The target was ferrous iron transport protein A from Bacillota.

Target sequence: MPIVIAPPGRPLKIVRIAVDDKTRKHLENLGITLLGEVTVISSSGGSVVVKVKDGRIALDANLSAKIFVS

Starting nanobody, numbered sequentially along the chain: EVQLLESGGGLVQAGDSLRLSCAASGRTISTYNMGWFRQAPGKEREFVAAISRTGSFPYYADSVKGRFTISRDNAKNTVYLQMNSLKPEDTAIYYCAADKTPGFLISFKAEDYDYWGQGTQVTVSS

Backbone model:
Amino acid sequence: MPIVIAPPGRPLKIVRIAVDDKTRKHLENLGITLLGEVTVISSSGGSVVVKVKDGRIALDANLSAKIFVS
Amino acid sequence: EVQLLESGGGLVQAGDSLRLSCAASGRTISTYNMGWFRQAPGKEREFVAAISRTGSFPYYADSVKGRFTISRDNAKNTVYLQMNSLKPEDTAIYYCAADKTPGFLISFKAEDYDYWGQGTQVTVSS
């Protein structure tokens, strides 16, 4: 499912990142990778704050629709 | 290179307000995500607030949400932190920071920010 609709508080696995190579590299540098673990902290207006191993990251609405978790 | 200089810190009592300013020079802040971090004695630097370069999407640490407001004025090349209902636990050196990561990604980690100010002391007495 897209991370924008993922339930908060539950550790999830990133299974697909449907973005261009530049954007994927930025995500990877911040710890958002395929098969990586992510937990949704909050969401508002499609923007999602996630906890990854190294800290919290805010994703805007467009990006949150393109990252898939299970 | 952007250079950042914080001001507006001081000694206040619990319940008071302060407004911090971060004046930027060398480059416009319109190309940076901007953040405020703080460091209390004996603790690691912690995230306080951030605002994206592309908009007015502010983000806050849980401990300051509802009390602090970050804003930016790109025309004045300045970022502000309005701090209301201050508590002794807010006592720290407050740092302004800048990051070139695209505005659709905002990091809450200090190590992801490229440029830093020298800090301004905020002391809240009970």
């Amino acid at each position: 499912m897209p991370i924008v609709i993922a339930p908060p508080g539950r550790p999830l696995k990133i299974v697909r990142i449907a973005v261009d190579d530049k954007t994927r590299k930025h995500l990877e540098n911040l710890g958002i990778t395929l098969l990586g673990e992510v937990t949704v902290i909050s969401s508002s207006g499609g923007s999602v704050v996630v906890k990854v191993k190294d800290g919290r990251i805010a994703l805007d609405a467009n990006l949150s629709a393109k990252i898939f978790v299970s | 290179e952007v250079q950042l200089l914080e001001s507006g810190g001081g000694l206040v009592q619990a319940g008071d307000s302060l407004r911090l300013s971060c004046a930027a020079s060398g480059r416009t802040i319109s190309t940076y995500n901007m953040g405020w971090f703080r460091q209390a004695p004996g603790k690691e630097r912690e995230f306080v607030a951030a605002i994206s370069r592309t908009g007015s999407f502010p983000y806050y640490a849980d401990s300051v949400k509802g009390r602090f407001t970050i804003s930016r004025d790109n025309a004045k090349n300045t970022v502000y932190l309005q701090m209301n209902s201050l508590k002794p636990e807010d006592t720290a050196i407050y740092y302004c920071a800048a990051d070139k990561t695209p505005g659709f990604l905002i990091s809450f980690k200090a190590e992801d920010y490229d440029y830093w100010g020298q800090g301004t002391q905020v002391t809240v007495s009970s």

All structures and binding effects described here were predicted from computer-generated models of the interface, and none was measured.

## Design 1: F108L

In the binder's CDR3, F108 lay against V49 and R56 on the target's strands and shared a backbone hydrogen bond with R56. Introduced into the starting sequence, F108L produced a large predicted loss in binding. The variant could not be placed reliably on the target. Leucine is hydrophobic too, but it probably could not replace the broad ring covering the valine and the arginine side chain. The starting sequence remained the parent.

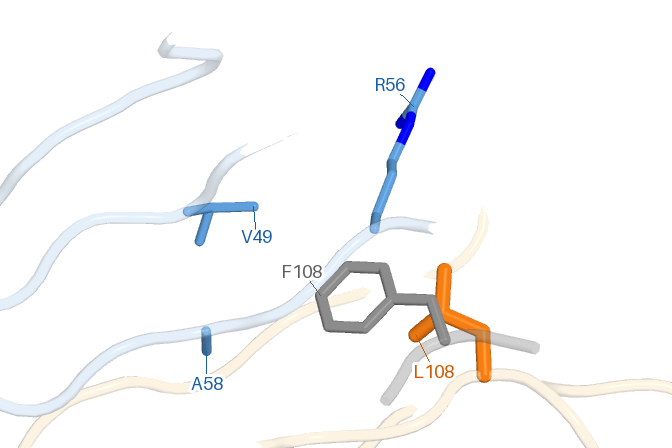
F108L beside target V49, R56 and A58, with the old side chain in gray, the new one in orange and target residues in blue. Dashes in these pictures mark polar contacts in a single prediction; a bond that most other predictions lack is treated as absent in the text.

## Design 2: K109R

The neighboring binder residue, K109, touched target D54 and G55 and formed a salt bridge with D54. For the K109R variant, predicted binding improved. Arginine kept the salt bridge and the G55 contact, and added a hydrogen bond to the backbone of target L30. Its longer side chain ends in several hydrogen-bond donors, which probably let it reach the helix while still pairing with the acidic loop residue. This design became the parent sequence.

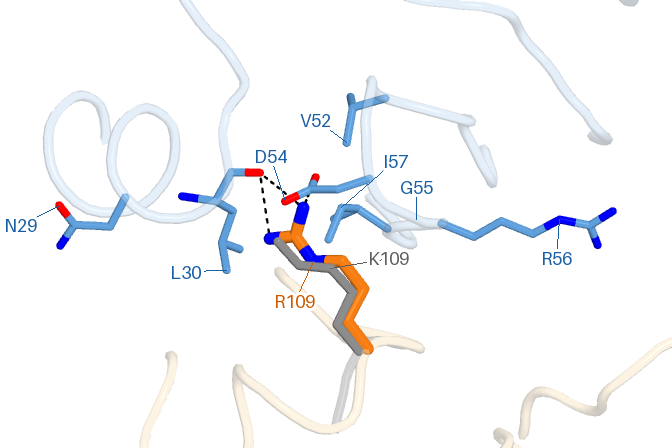
K109R among target residues including L30, D54 and G55.

## Design 3: R53K

R53, in the binder's CDR2, had no persistent contact with the target. The R53K replacement was predicted to have essentially no effect. Lysine made no lasting contact either, so exchanging one positive side chain for another probably changed little that the target could sense. The parent sequence kept R53.

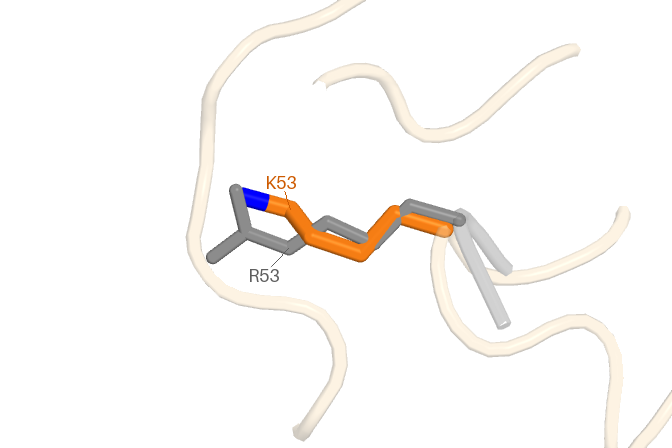
R53K, with no target residue near enough to be drawn.

## Design 4: F108L

F108L was tried again, now alongside R109, replacing the ring that rested on target V49 and R56. It left the nanobody a much weaker binder in the prediction. Once more, no dependable bound arrangement emerged. The extra hydrogen bond from R109 apparently could not compensate for the missing ring, and F108 stayed.

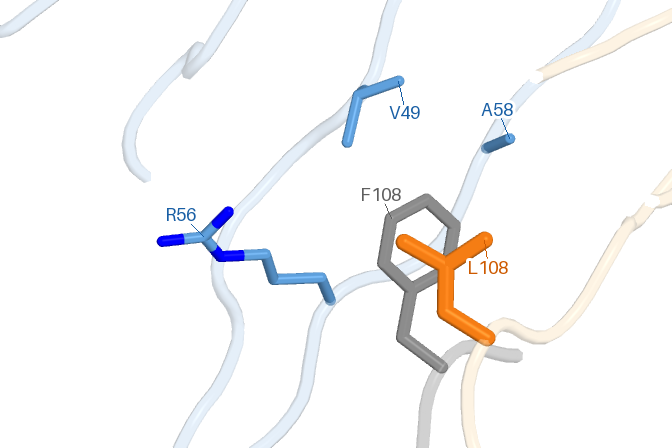
F108L near target V49, R56 and A58.

## Design 5: L105Y

In CDR3, binder L105 nestled among H26, L27, L30 and L63, a largely hydrophobic patch on the target's helices. Introduced into the parent sequence, L105Y produced a large loss in computed binding. Tyrosine touched only target L30 and I57, and binder P102 lost its contact with H26. A rigid aromatic side chain probably fitted this patch less well than the compact, branched leucine, disturbing the nearby loop as well. The replacement was dropped.

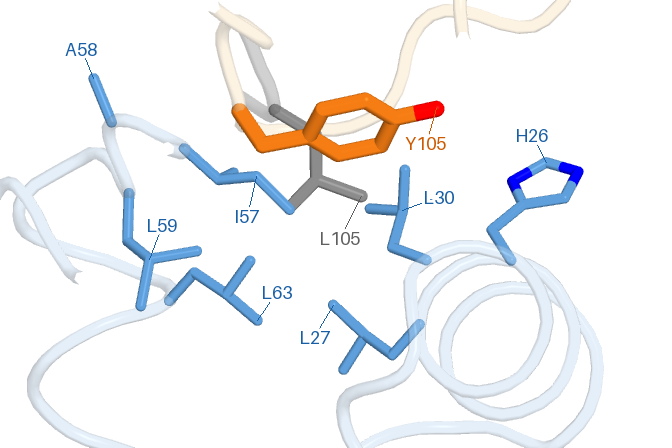
L105Y among target residues including H26, L27, L30, I57 and L63.

## Design 6: S107D

Binder S107, also in CDR3, only grazed target R56 and I57. For the S107D variant, predicted binding deteriorated sharply, and the modelling gave no trustworthy complex. An aspartate near an arginine might look attractive, but proximity alone does not make a salt bridge. Serine's faint contacts did not explain the loss, although its small polar side chain may have helped to shape the loop. S107 was retained.

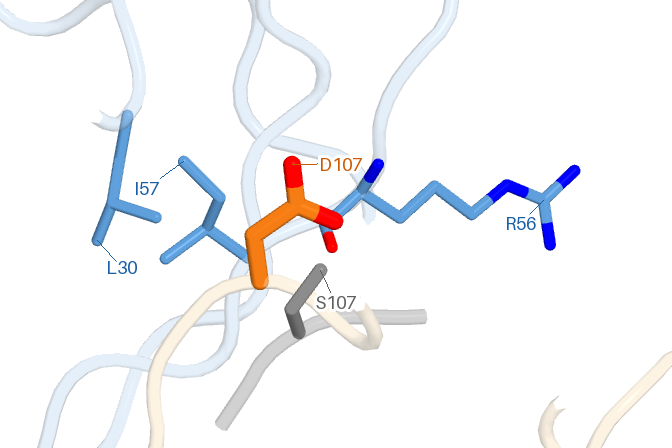
S107D near target L30, R56 and I57.

## Design 7: S107A

S107A removed just the hydroxyl from the same binder serine at the edge of target R56 and I57. This replacement was predicted to be strongly unfavorable, again without a reliable binding geometry. Alanine adds neither bulk nor charge, so crowding or charge alone could not account for both results. The hydroxyl may have supported the conformation of CDR3, though the contacts with the target did not show this. The parent sequence was unchanged.

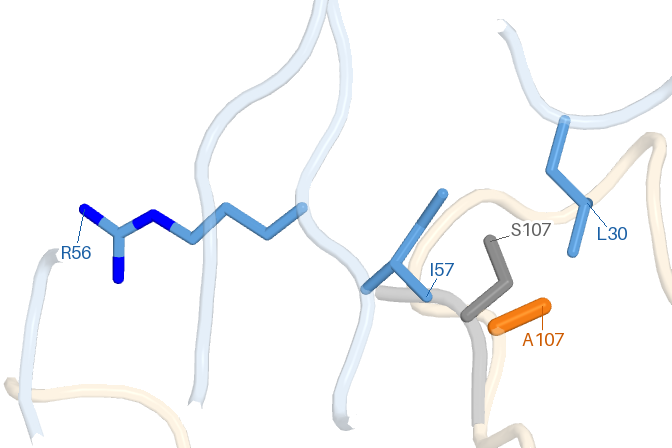
S107A near target L30, R56 and I57.

## Design 8: I106Q

In the parent sequence, the backbone of CDR3 residue I106 was hydrogen-bonded to the backbone of target A58. I106Q left the nanobody a far weaker predicted binder, with no convincing placement on the target. Glutamine has the same backbone groups, so the explanation presumably lay in the side chain. Isoleucine branches close to the backbone and favors an extended conformation, which may have held this segment ready to pair with the target's strand. I106 was kept.

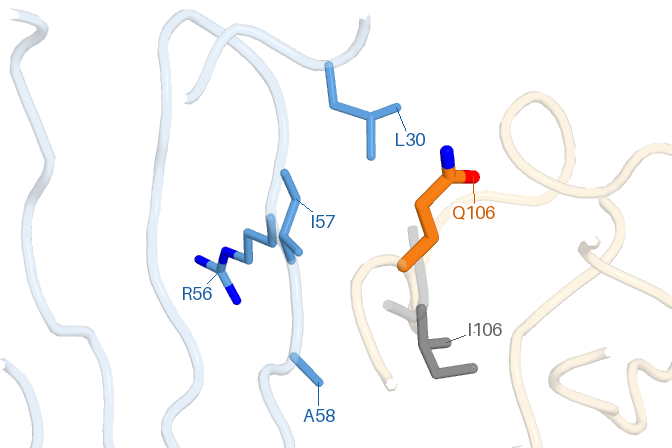
I106Q near target L30, R56, I57 and A58.

## Design 9: F104E

F104, in the binder's CDR3, rested against target T23, D60 and L63 and made a backbone hydrogen bond with D60. Introduced into the parent sequence, F104E produced a large predicted loss in binding. Glutamate preserved the backbone bond and still touched D60 and L63, but it lost T23 and brought a negative charge close to D60. Removing the aromatic surface probably hurt, with charge repulsion adding to the cost. The design was set aside.

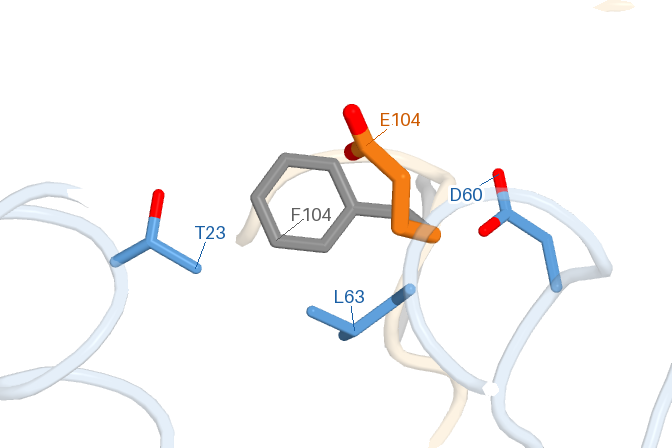
F104E beside target T23, D60 and L63.

## Design 10: F104L

F104L placed a smaller, uncharged side chain where the binder's phenylalanine met target T23, D60 and L63. For this variant, modelled binding deteriorated greatly, and no bound position could be assigned with confidence. Leucine cannot repel D60 electrostatically, which suggested that the ring's size and flat shape mattered in their own right. The parent sequence kept F104.

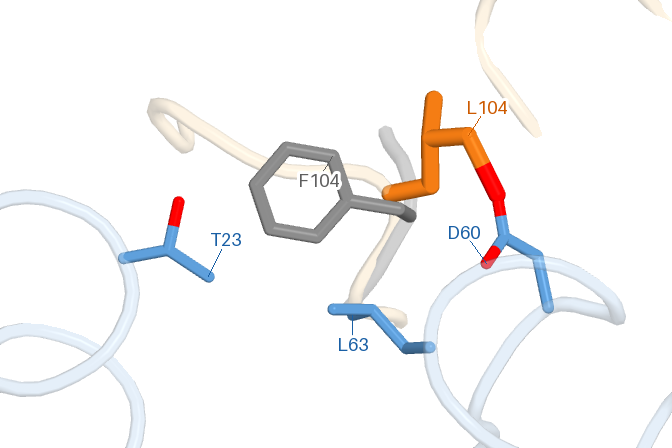
F104L beside target T23, D60 and L63.

## Design 11: L105W

L105W put the largest aromatic side chain in place of the binder leucine that contacted target H26, L27, L30 and L63. It was predicted to be unfavorable, though less severely than tyrosine. Tryptophan retained H26, L27 and L30 but exchanged L63 for I57.

The changes spread beyond that position. Binder T101 took over from P102 in touching target H26, binder F104 lost target T23, and binder Y59 lost its hydrogen bond to target S47. Tryptophan probably covered the patch better than tyrosine, but only by shifting the surrounding interface. L105 stayed.

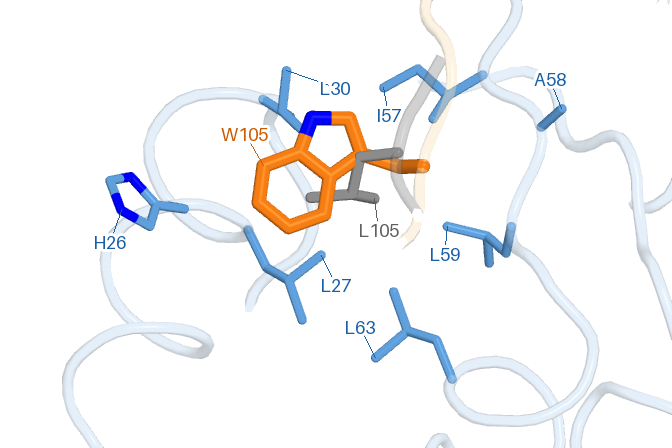
L105W among target residues including H26, L27, L30, I57 and L63.

## Design 12: R109L

Binder R109 formed a salt bridge with target D54, hydrogen-bonded to the L30 backbone and touched G55. R109L left the nanobody a much weaker binder by prediction. Leucine retained only the G55 contact. With neither a charge nor side-chain donors, it could make neither polar interaction, which probably explained the loss. Arginine remained in the parent sequence.

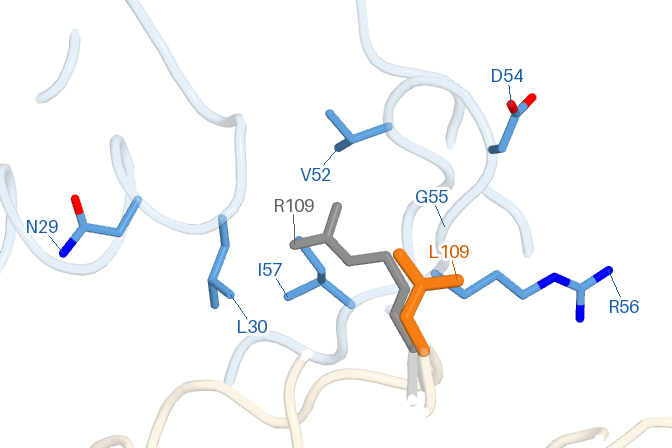
R109L among target residues including L30, D54 and G55.

## Design 13: R109V

R109V substituted a short, branched side chain for the binder arginine that spanned target D54 and the L30 backbone. Introduced into the parent sequence, it produced a large loss in expected binding, and the complex could not be modelled reliably. Together with the lysine and leucine results, this pointed to a need for both reach and positive charge. The replacement was not carried forward.

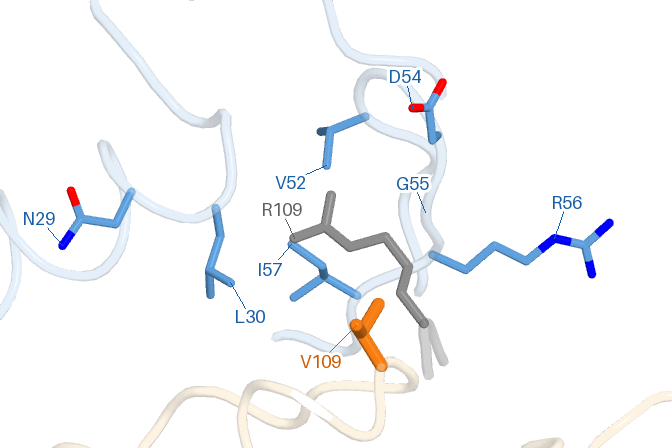
R109V among target residues including L30, D54 and G55.

## Design 14: S107R

S107R introduced a long, positive side chain where the binder's serine lightly brushed target R56 and I57. For this variant, predicted binding deteriorated steeply, with no credible bound arrangement. Crowding or repulsion from R56 could have contributed. However, acidic, basic and small nonpolar replacements had all fared poorly, making a structural role for serine the simpler inference. S107 stayed.

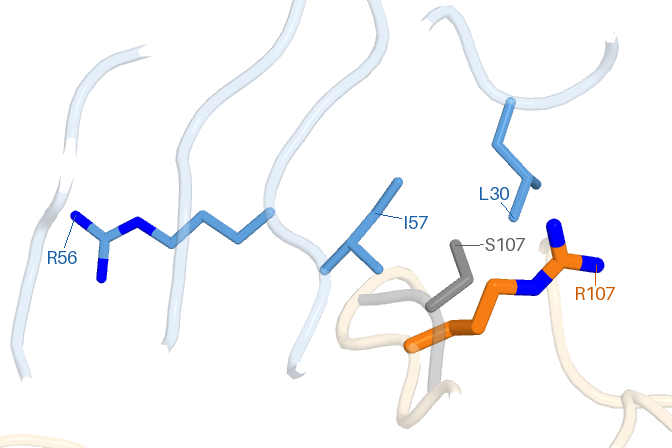
S107R near target L30, R56 and I57.

## Design 15: D112L

Farther along CDR3, binder D112 lay against target L30, an acidic side chain beside a hydrophobic one. D112L was predicted to be highly unfavorable. Leucine still touched L30, and binder I106 even regained a contact with target A58 seen in the starting design, so the contacts did not account for the result. The aspartate may have stabilized the binder's own loop. The parent sequence kept D112.

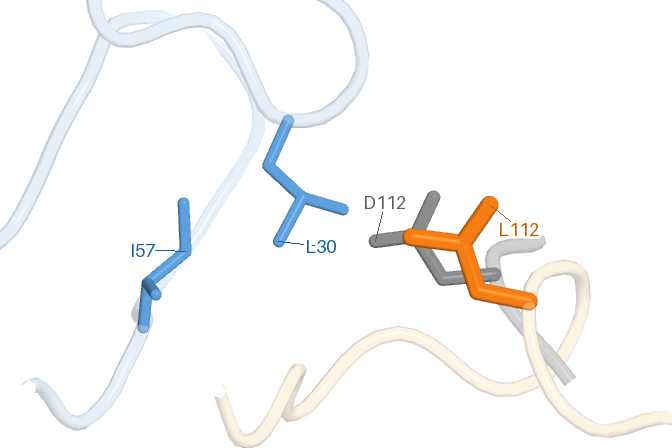
D112L near target L30 and I57.

## Design 16: F104Y

F104Y added a hydroxyl to the binder ring that lay against target T23, D60 and L63. It left the nanobody a stronger predicted binder. Tyrosine kept those contacts and the backbone bond to D60, and gained a hydrogen bond to T23. The benefit probably came from preserving the aromatic fit while offering a partner to the polar threonine. This design, carrying both Y104 and R109, became the parent sequence.

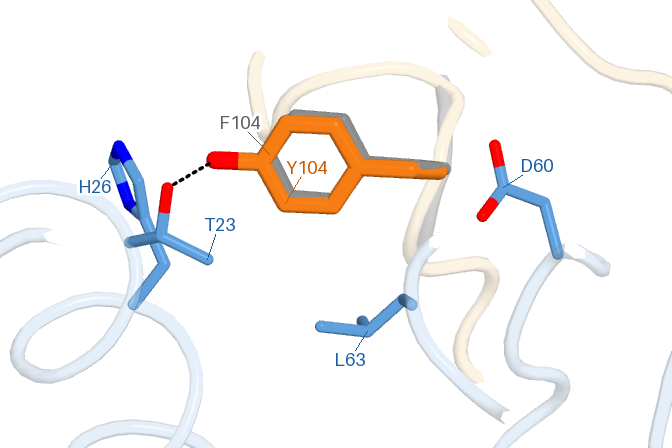
F104Y beside target T23, H26, D60 and L63.

## Design 17: Y104K

Binder Y104 now hydrogen-bonded to target T23, rested on T23, D60 and L63, and maintained the backbone bond to D60. Introduced into the parent sequence, Y104K produced a large predicted loss in binding. The variant had no well-defined position on the target. Although lysine could in principle pair with D60, its flexible chain probably could not stand in for a ring, consistent with the glutamate and leucine results. Y104 was retained.

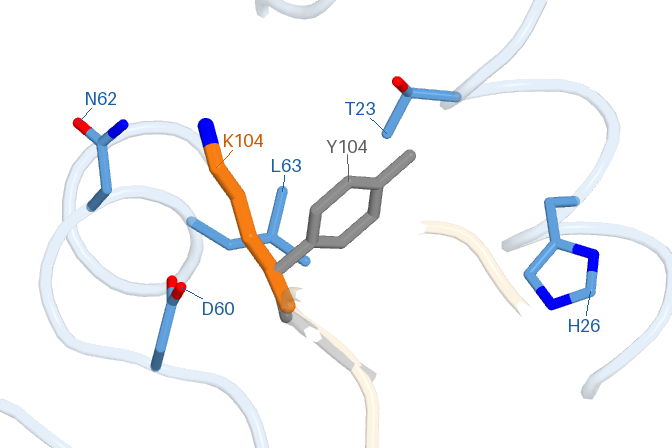
Y104K among target residues including T23, D60 and L63.

## Design 18: P102L

P102, in the binder's CDR3, sat against H26 on a target helix. For the P102L variant, computed binding deteriorated severely, and no reliable complex was obtained. Proline restricts the backbone, so its replacement may have loosened the loop that presented Y104 and L105. A poor fit of leucine against H26 was also possible. The parent sequence kept P102.

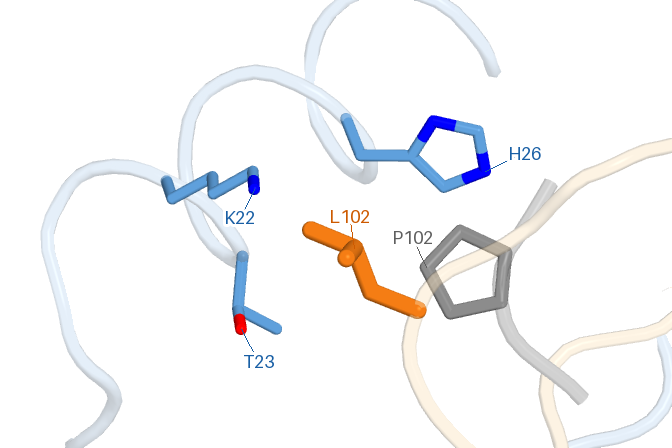
P102L near target K22, T23 and H26.

## Design 19: F108L

F108L was tested with both Y104 and R109 present, at the binder position that still covered target V49 and R56 and paired with the R56 backbone. It was predicted to be strongly unfavorable, and the binding geometry was again uncertain. The same result in three parent sequences suggested that gains elsewhere could not offset losing this ring. F108 stayed.

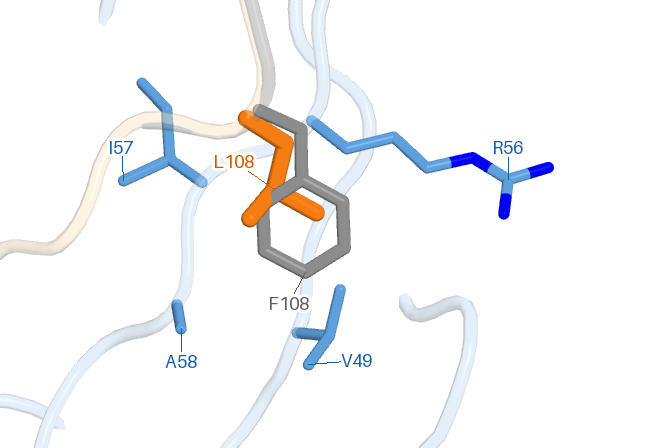
F108L near target V49, R56, I57 and A58.

## The resulting nanobody

The best design was F104Y/K109R, predicted to bind far better than the starting nanobody, with moderate confidence in its modelled interface. In that model, R109 retained its hydrogen bond to the target's L30 backbone and touched L30, D54 and G55. The salt bridge seen earlier was not evident, however, and binder E111 lay near the like-charged target D54.

Final sequence: EVQLLESGGGLVQAGDSLRLSCAASGRTISTYNMGWFRQAPGKEREFVAAISRTGSFPYYADSVKGRFTISRDNAKNTVYLQMNSLKPEDTAIYYCAADKTPGYLISFRAEDYDYWGQGTQVTVSS

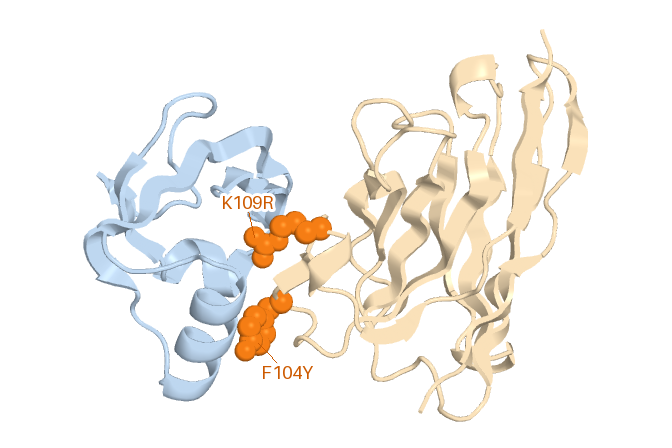
The final complex, with the target in pale blue, the binder in pale orange and the side chains that differ from the start as orange spheres.

## What the predictions favor

The predictions favor a CDR3 that bridges the target's helices and strands, with backbone hydrogen bonds from binder positions 104, 106 and 108 to target D60, A58 and R56. They favor an aromatic ring at 104, preferably tyrosine to hydrogen-bond with target T23, and leucine at 105 against target H26, L27, L30 and L63. Phenylalanine suits 108, over target V49 and R56. Position 109 calls for a long, positive side chain near target D54, preferably arginine, which also reaches the L30 backbone.

Outside CDR3, binder Y59 contacted target S47, V49 and A58, and binder D62 formed a salt bridge with target R56, but neither was varied.

The predictions argue against nonaromatic residues at 104, bulky rings at 105, leucine at 108 and aliphatic residues at 109. They also favor keeping binder P102, I106, S107 and D112, where every replacement tried was costly despite modest contacts with the target, possibly because these residues hold the loop in shape.